Designing a minibinder against a DUF3168 domain-containing protein

The site on this DUF3168 domain-containing protein poses a problem of mixed chemistry. Its strands and neighbouring loops expose aromatic and aliphatic side chains alongside acids, hydroxyls and backbone groups. A binder has to cover the nonpolar surface while compensating the polar groups for any water it displaces. Nothing here has been assayed: all structures and effects on binding are a model's predictions.

Target sequence: MFKSVSDELFGFFSGLSDFNAVMKREVDGNDKTFLFPIVALEGNTLPLTTYYLGERTPDTKDRSQLNLVVIFWFDQSSYDACCAFADVMVNKIDEKYNFLSASIDYNEESFTYSAMVSFNLL

Starting design, a helical binder of 68 residues: MKSIRELAYERTVKRLRESGNDDLVDKAIRAYDRMNRDDDDDGGDESEPNFIKYLISLLIKAMLAASQ

This is the structural model for those sequences.
């Protein structure tokens, strides 16, 4: 279940032109999609995207127990880009998954802006 | 089976130690201890997602420092 859902999510994001316009770029002559599960970051550049599947507390409506948490990471000079990308991606992901929440934060440790967005998987 | 927070913690600490970022390891350890100690009062921190985000921010700090 988790592996097949994770593979589906990777395919979903990597198939979105709006996602690839920001997160896909050439590294050593090959296109690389900067989309990483959990904390498995690779490379040395921003922007990048991390995602993971969290468990949601079951509610009385018998909804899905899987949440998707996606975080878009941008450098400190790129607040406007982070906001614009988050807006576009929330709208695109919401076409398939149920939107739960979004927030923008400045992360002092890394000098980055992050957009954390969450969805319920059906 | 390991929880997502335990998996994220272990991988983060391993990577930070391997890259010589002991000060960031200390921060990761303190965050994990706070996460586990405050289970019954997690409402204000939105616990697990914010914890994982914090770990990623430490890794990004280490990643960017290495590229300078």

The binder meets the site mainly through its third helix. Every mutation is in the binder, and each candidate is built on and compared with the working design, the best so far, initially the starting sequence.

The first candidate carries A8T and I60L, and its predicted binding is essentially unchanged. In helix 1, T8 rests against target I38, which alanine only grazes. In helix 3, leucine at 60 keeps target W73 but trades target L46 and S110 for L41. A similarly sized hydrophobic residue seems acceptable there, but neither mutation is kept.

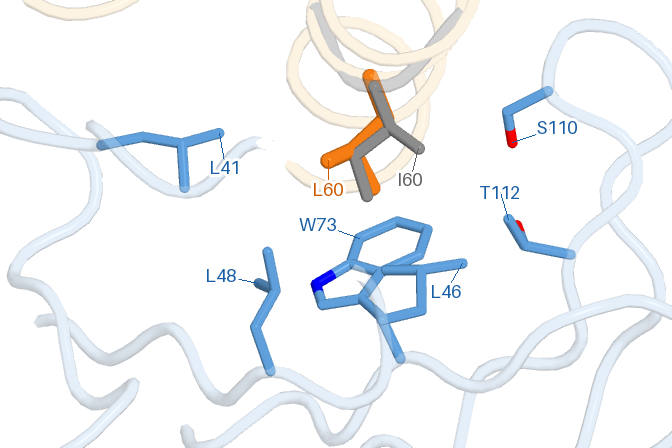
I60L is shown with target L41, L46, W73 and S110, the old side chain in gray, the new in orange and the target's residues in blue. Only one of the repeated predictions is pictured each time, with dashes for its possible hydrogen bonds; the discussion ignores those that don't recur across predictions.

With K53L and Y54F, the binder is predicted to bind far worse. In the working design, K53 lies along target I71, W73 and M116 and forms a salt bridge with target D105, while Y54 touches target E109. The mutations remove a charge and a hydroxyl from helix 3. Losing these polar groups may be the cost, though the model cannot place the candidate reliably enough to show new contacts.

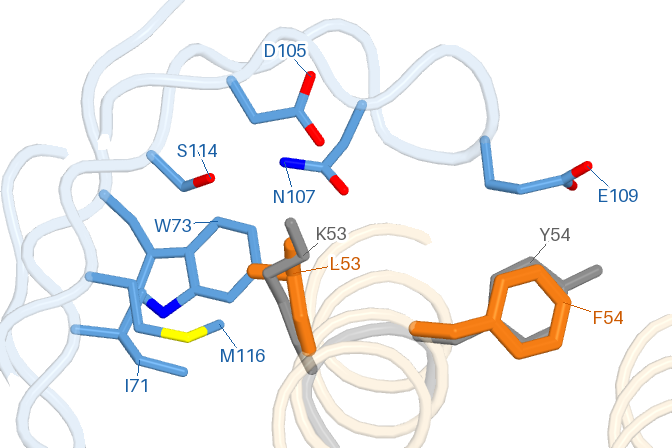
K53L and Y54F are shown with target W73, D105, E109 and M116.

Pairing I56M with I60K makes predicted binding much weaker. Both original isoleucines sit in the middle of helix 3 against target W73, with I56 also meeting target L41 and T50. No dependable arrangement emerges for the candidate. Burying a lysine charge near target L46 and W73 is a plausible penalty, but the longer methionine could contribute.

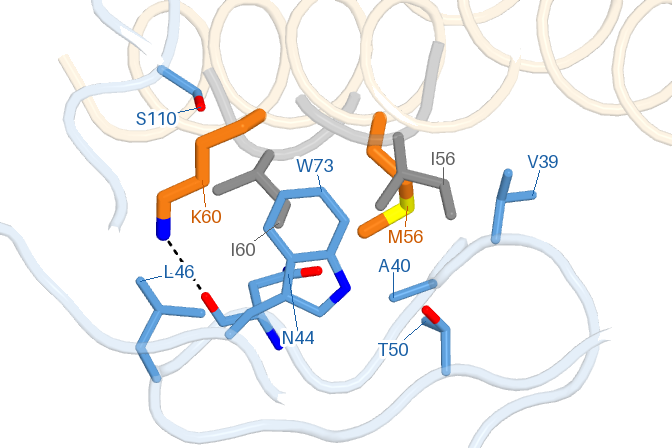
I56M and I60K are shown with target L46, T50 and W73.

The candidate with L24Y and K61H is far less likely to bind, by the model. Beforehand, L24 in helix 2 just brushes target E109, and K61 in helix 3 forms a salt bridge with that acid. Histidine is shorter and mostly neutral, so it probably gives up the pairing, while tyrosine adds bulk nearby. The new contacts are too uncertain to tell these effects apart.

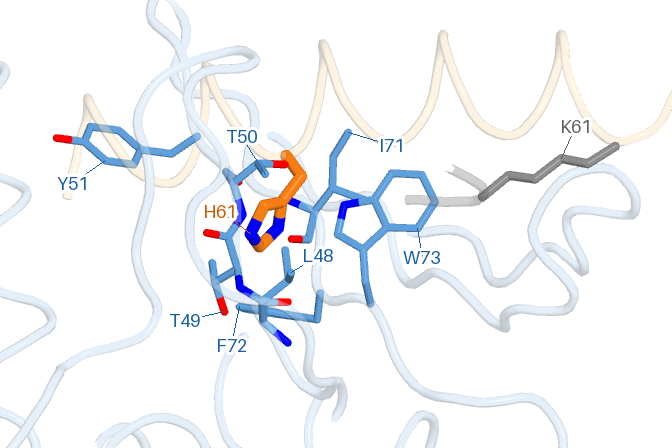
K61H is shown with target T50, I71 and W73, the candidate overlaid on the earlier design's pose.

R15Y and I56N together leave predicted binding about where it was. R15, in helix 1, hydrogen bonds to the backbone of target V39 and L41, whereas tyrosine hardly reaches L41. Asparagine at 56 stays against target W73 and adds hydrogen bonds to the backbone of target I38 and A40. One way of holding this loop may be replacing another, and the working design stays the same.

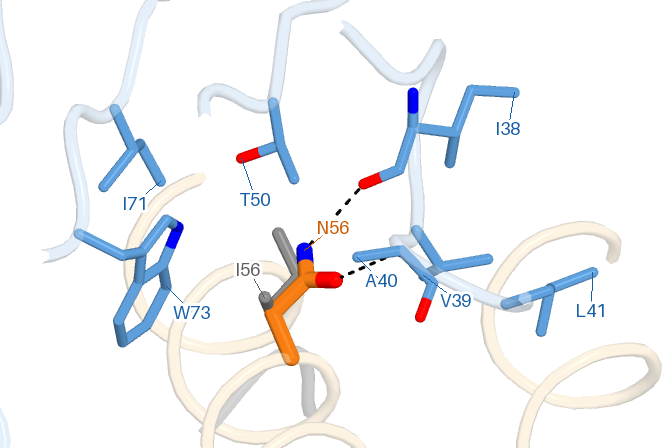
I56N is shown with target I38, V39, A40 and W73.

I56Y with M63Q is predicted to bind much worse. Y56 retains target T50 and W73 and bonds to the backbone of target I38. Farther along helix 3, Q63 bonds to the backbone of target E42, replacing methionine's contacts with target G43 and N44. Elsewhere, binder I4, I60 and S67 lose target I38, L46 and N44, respectively. The large ring may shift the binder, although the mutation at 63 could also be responsible.

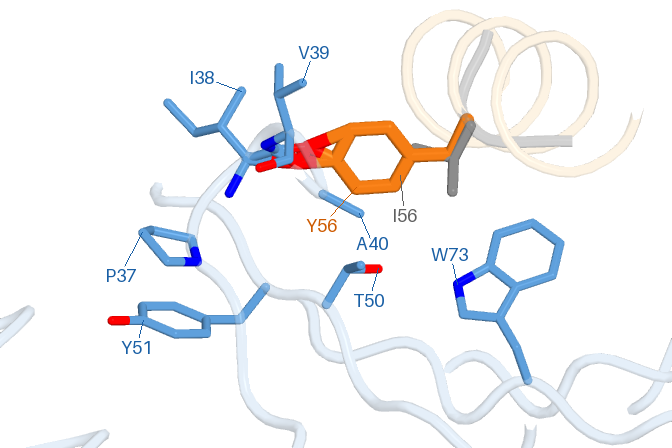
I56Y is shown with target I38, V39, T50 and W73.

For T12M and I60T, predicted binding is far weaker. T12, in helix 1, has only a glancing contact with target V39, while I60 covers target L46 and W73. The smaller, more polar threonine would presumably cover that patch poorly. Without a trustworthy placement of the candidate, however, crowding by M12 remains possible too.

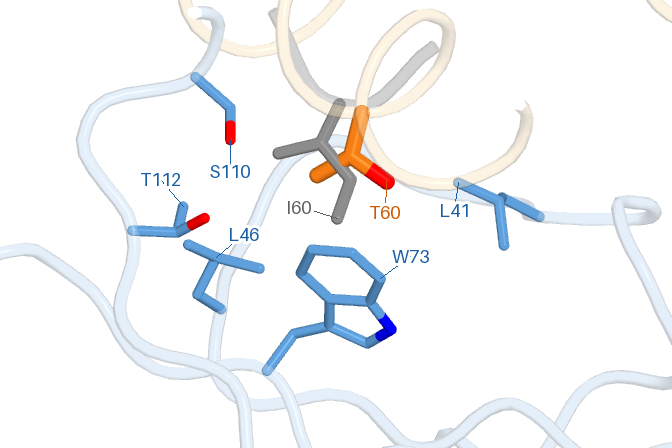
I60T is shown with target L46, W73 and S110, the candidate overlaid on the earlier design's pose.

P49K with K53Q is predicted to bind better, and this candidate becomes the working design. Early in helix 3, K49 keeps proline's contact with target M116 and extends to target V69. Q53 remains against target W73 and M116, gives up I71, and replaces the salt bridge with hydrogen bonds to target D105 and S114. Both the longer reach and an amide suited to these polar strand residues could help, and their shares are unknown.

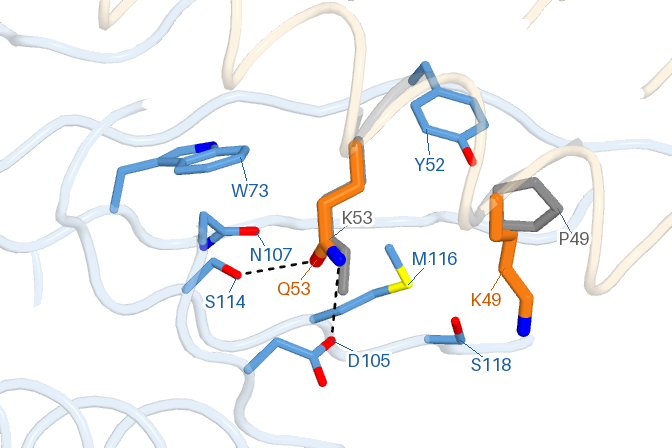
P49K and K53Q are shown with target W73, D105, S114 and M116.

Adding M1S and S67Q makes the binder more likely to bind, by the model, and both are carried forward. Position 1, at the binder's terminus, has no lasting target contact as either residue. Position 67, at the end of helix 3, touches target N44 both before and after. The contacts do not explain this gain.

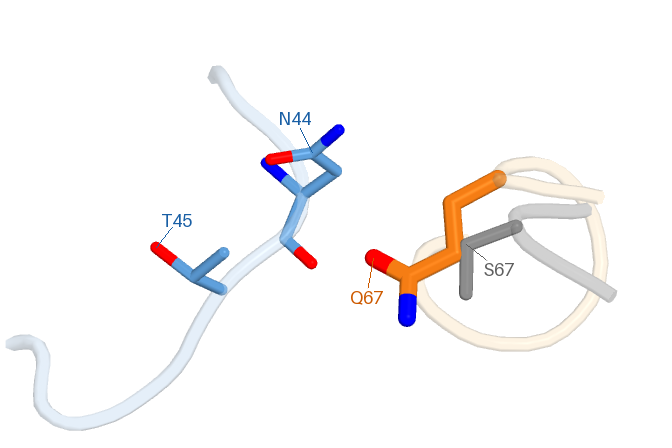
S67Q is shown with target N44 and T45.

The combination of I56N and L64K weakens predicted binding and is set aside. N56 again bonds to the backbone of target I38 and A40. Late in helix 3, where L64 only skims the target, K64 forms a salt bridge with target D75 and hydrogen bonds to the backbone of target S110 and F111. Meanwhile, binder R15, K49 and Y54 lose their contacts with target V39, V69 and E109, respectively, which may outweigh the new bonds.

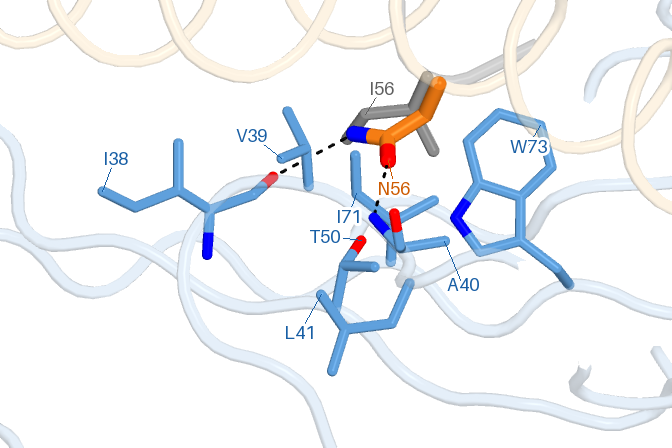
I56N is shown with target I38, A40, T50 and W73.

Q53Y and L58Y give a candidate that is predicted to bind far worse. Tyrosine at 53 removes the amide that bonds to target D105 and S114, and tyrosine at 58 replaces a leucine lying against target E109. The rings may be too bulky for helix 3 to settle onto the site, but the model offers no reliable complex to confirm this.

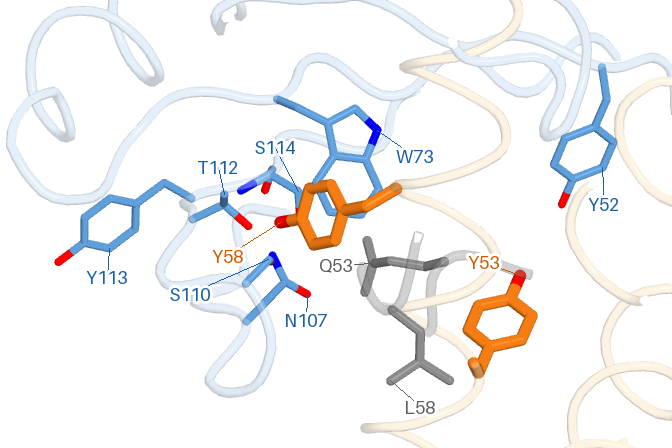
Q53Y and L58Y are shown with target W73, N107 and S114, the candidate overlaid on the earlier design's pose.

With D45H and K49W, binding is less likely, by the model. H45, near the start of helix 3, reaches target R56, where aspartate has no stable contact. W49 keeps target V69 and M116 and spreads onto Y52 and S118. However, binder Y54 loses target E109 and binder I56 loses target L41, suggesting that extra bulk at this end disturbs the fit farther along.

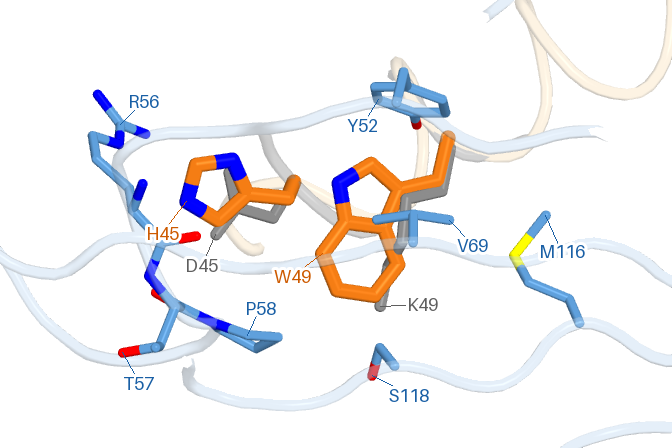
D45H and K49W are shown with target Y52, R56, V69 and M116.

R15H and L64K strengthen predicted binding, and both enter the working design. H15 leans on target L41 in place of arginine's backbone hydrogen bonds. K64 again turns a marginal contact into a salt bridge with target D75 and bonds to the backbone of target S110 and F111, partners that suit its amine. Binder M63 gains target T45 and L46, though a few other contacts lapse. Since L64K fared worse alongside I56N, any benefit from it appears to depend on the accompanying mutation.

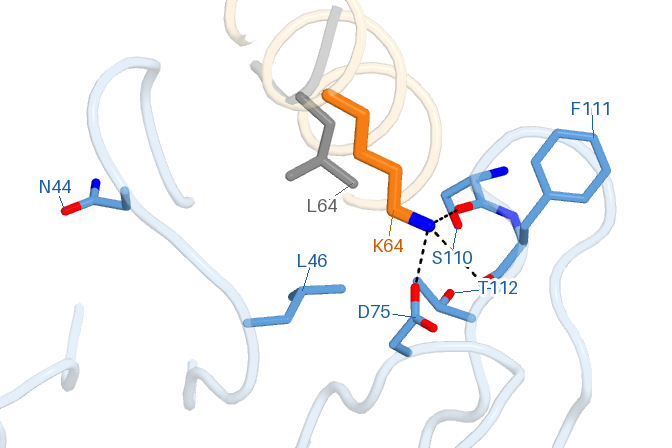
L64K is shown with target D75, S110 and F111.

The candidate carrying I56N and K61R is predicted to bind about as well as the working design, and is not adopted. N56 exchanges isoleucine's contact with target T50 for backbone bonds to target I38 and A40. R61 preserves lysine's salt bridge with target E109, which suggests that either positive side chain can serve.

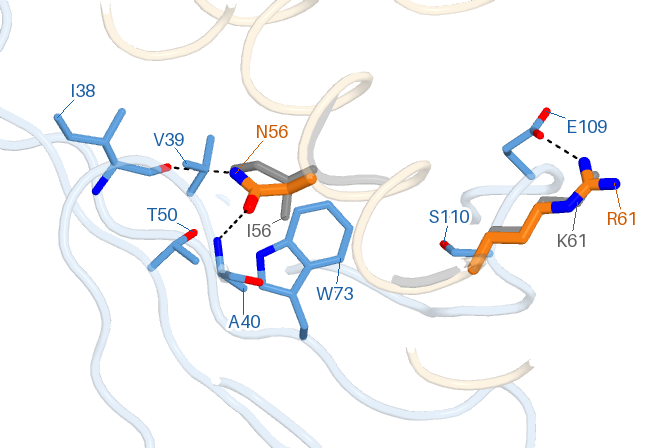
I56N and K61R are shown with target I38, A40, W73 and E109.

Q53K with I56N brings no appreciable change in predicted binding, so the working design stands. The restored K53 swaps glutamine's hydrogen bonds for the salt bridge with target D105 and regains target I71, while N56 makes the same exchange as before. Lysine and glutamine both seem workable at 53. This hints that P49K mattered in the earlier gain, although I56N clouds the comparison.

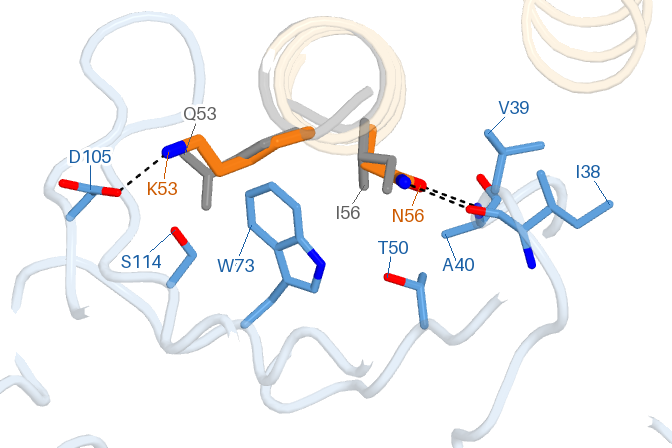
Q53K and I56N are shown with target I38, W73, D105 and S114.

After L59D and I60W, predicted binding is much weaker. The original L59 covers target V39, and I60 fits against target L46, W73 and S110. Aspartate would bring a charge to a nonpolar contact, and tryptophan may overfill its space. Both explanations are tentative because the candidate's position on the target is unresolved.

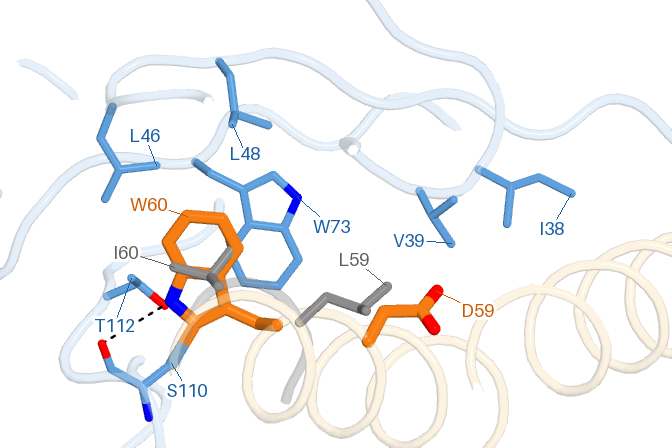
L59D and I60W are shown with target V39, L46 and W73.

I56N combined with L59R is predicted to bind worse. Here N56 bonds to target T50 and the backbone of target I38, keeping W73 but leaving V39. R59 retains leucine's contact with target V39, reaches E42 and bonds to the backbone of target A40, while binder Y54 loses target E109. The new bonds may not repay the cost of stripping water from two neighbouring polar side chains.

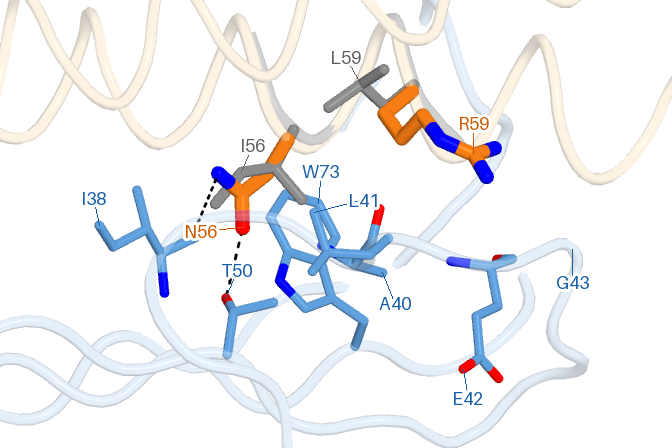
I56N and L59R are shown with target I38, A40, E42 and T50.

The best design overall carries M1S, R15H, P49K, K53Q, L64K and S67Q. It is predicted to bind far better than the starting design, and its interface is modelled with confidence.

Final sequence: SKSIRELAYERTVKHLRESGNDDLVDKAIRAYDRMNRDDDDDGGDESEKNFIQYLISLLIKAMKAAQQ

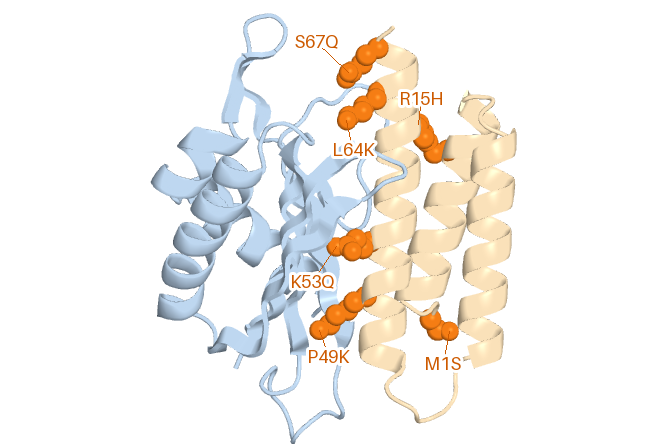
The final complex is shown with the target in pale blue, the binder in pale orange and the side chains that differ from the start as orange spheres.

Against this target, the predictions favor a helix with medium-sized hydrophobic side chains at its centre: binder I56, L59 and I60 over target V39, L46, T50 and W73, with binder M63 continuing toward target L48. Leucine appears tolerable at 60. Asparagine at 56 is sometimes tolerated but never features in an improved candidate.

Around that centre, they favor polar side chains matched to the target's acids: glutamine or lysine at 53 for target D105, lysine or arginine at 61 for target E109, and lysine at 64 for target D75, in company with histidine at 15. Lysine at 49 lies over target M116. Because mutations came in pairs, the warnings are provisional, but the predictions disfavor large aromatics at 49, 53, 56 and 60, charge at 59 or 60, threonine at 60, leucine at 53 and histidine at 61. Added hydrogen bonds or contacts do not ensure stronger predicted binding, so each is best weighed against what the rest of the interface loses.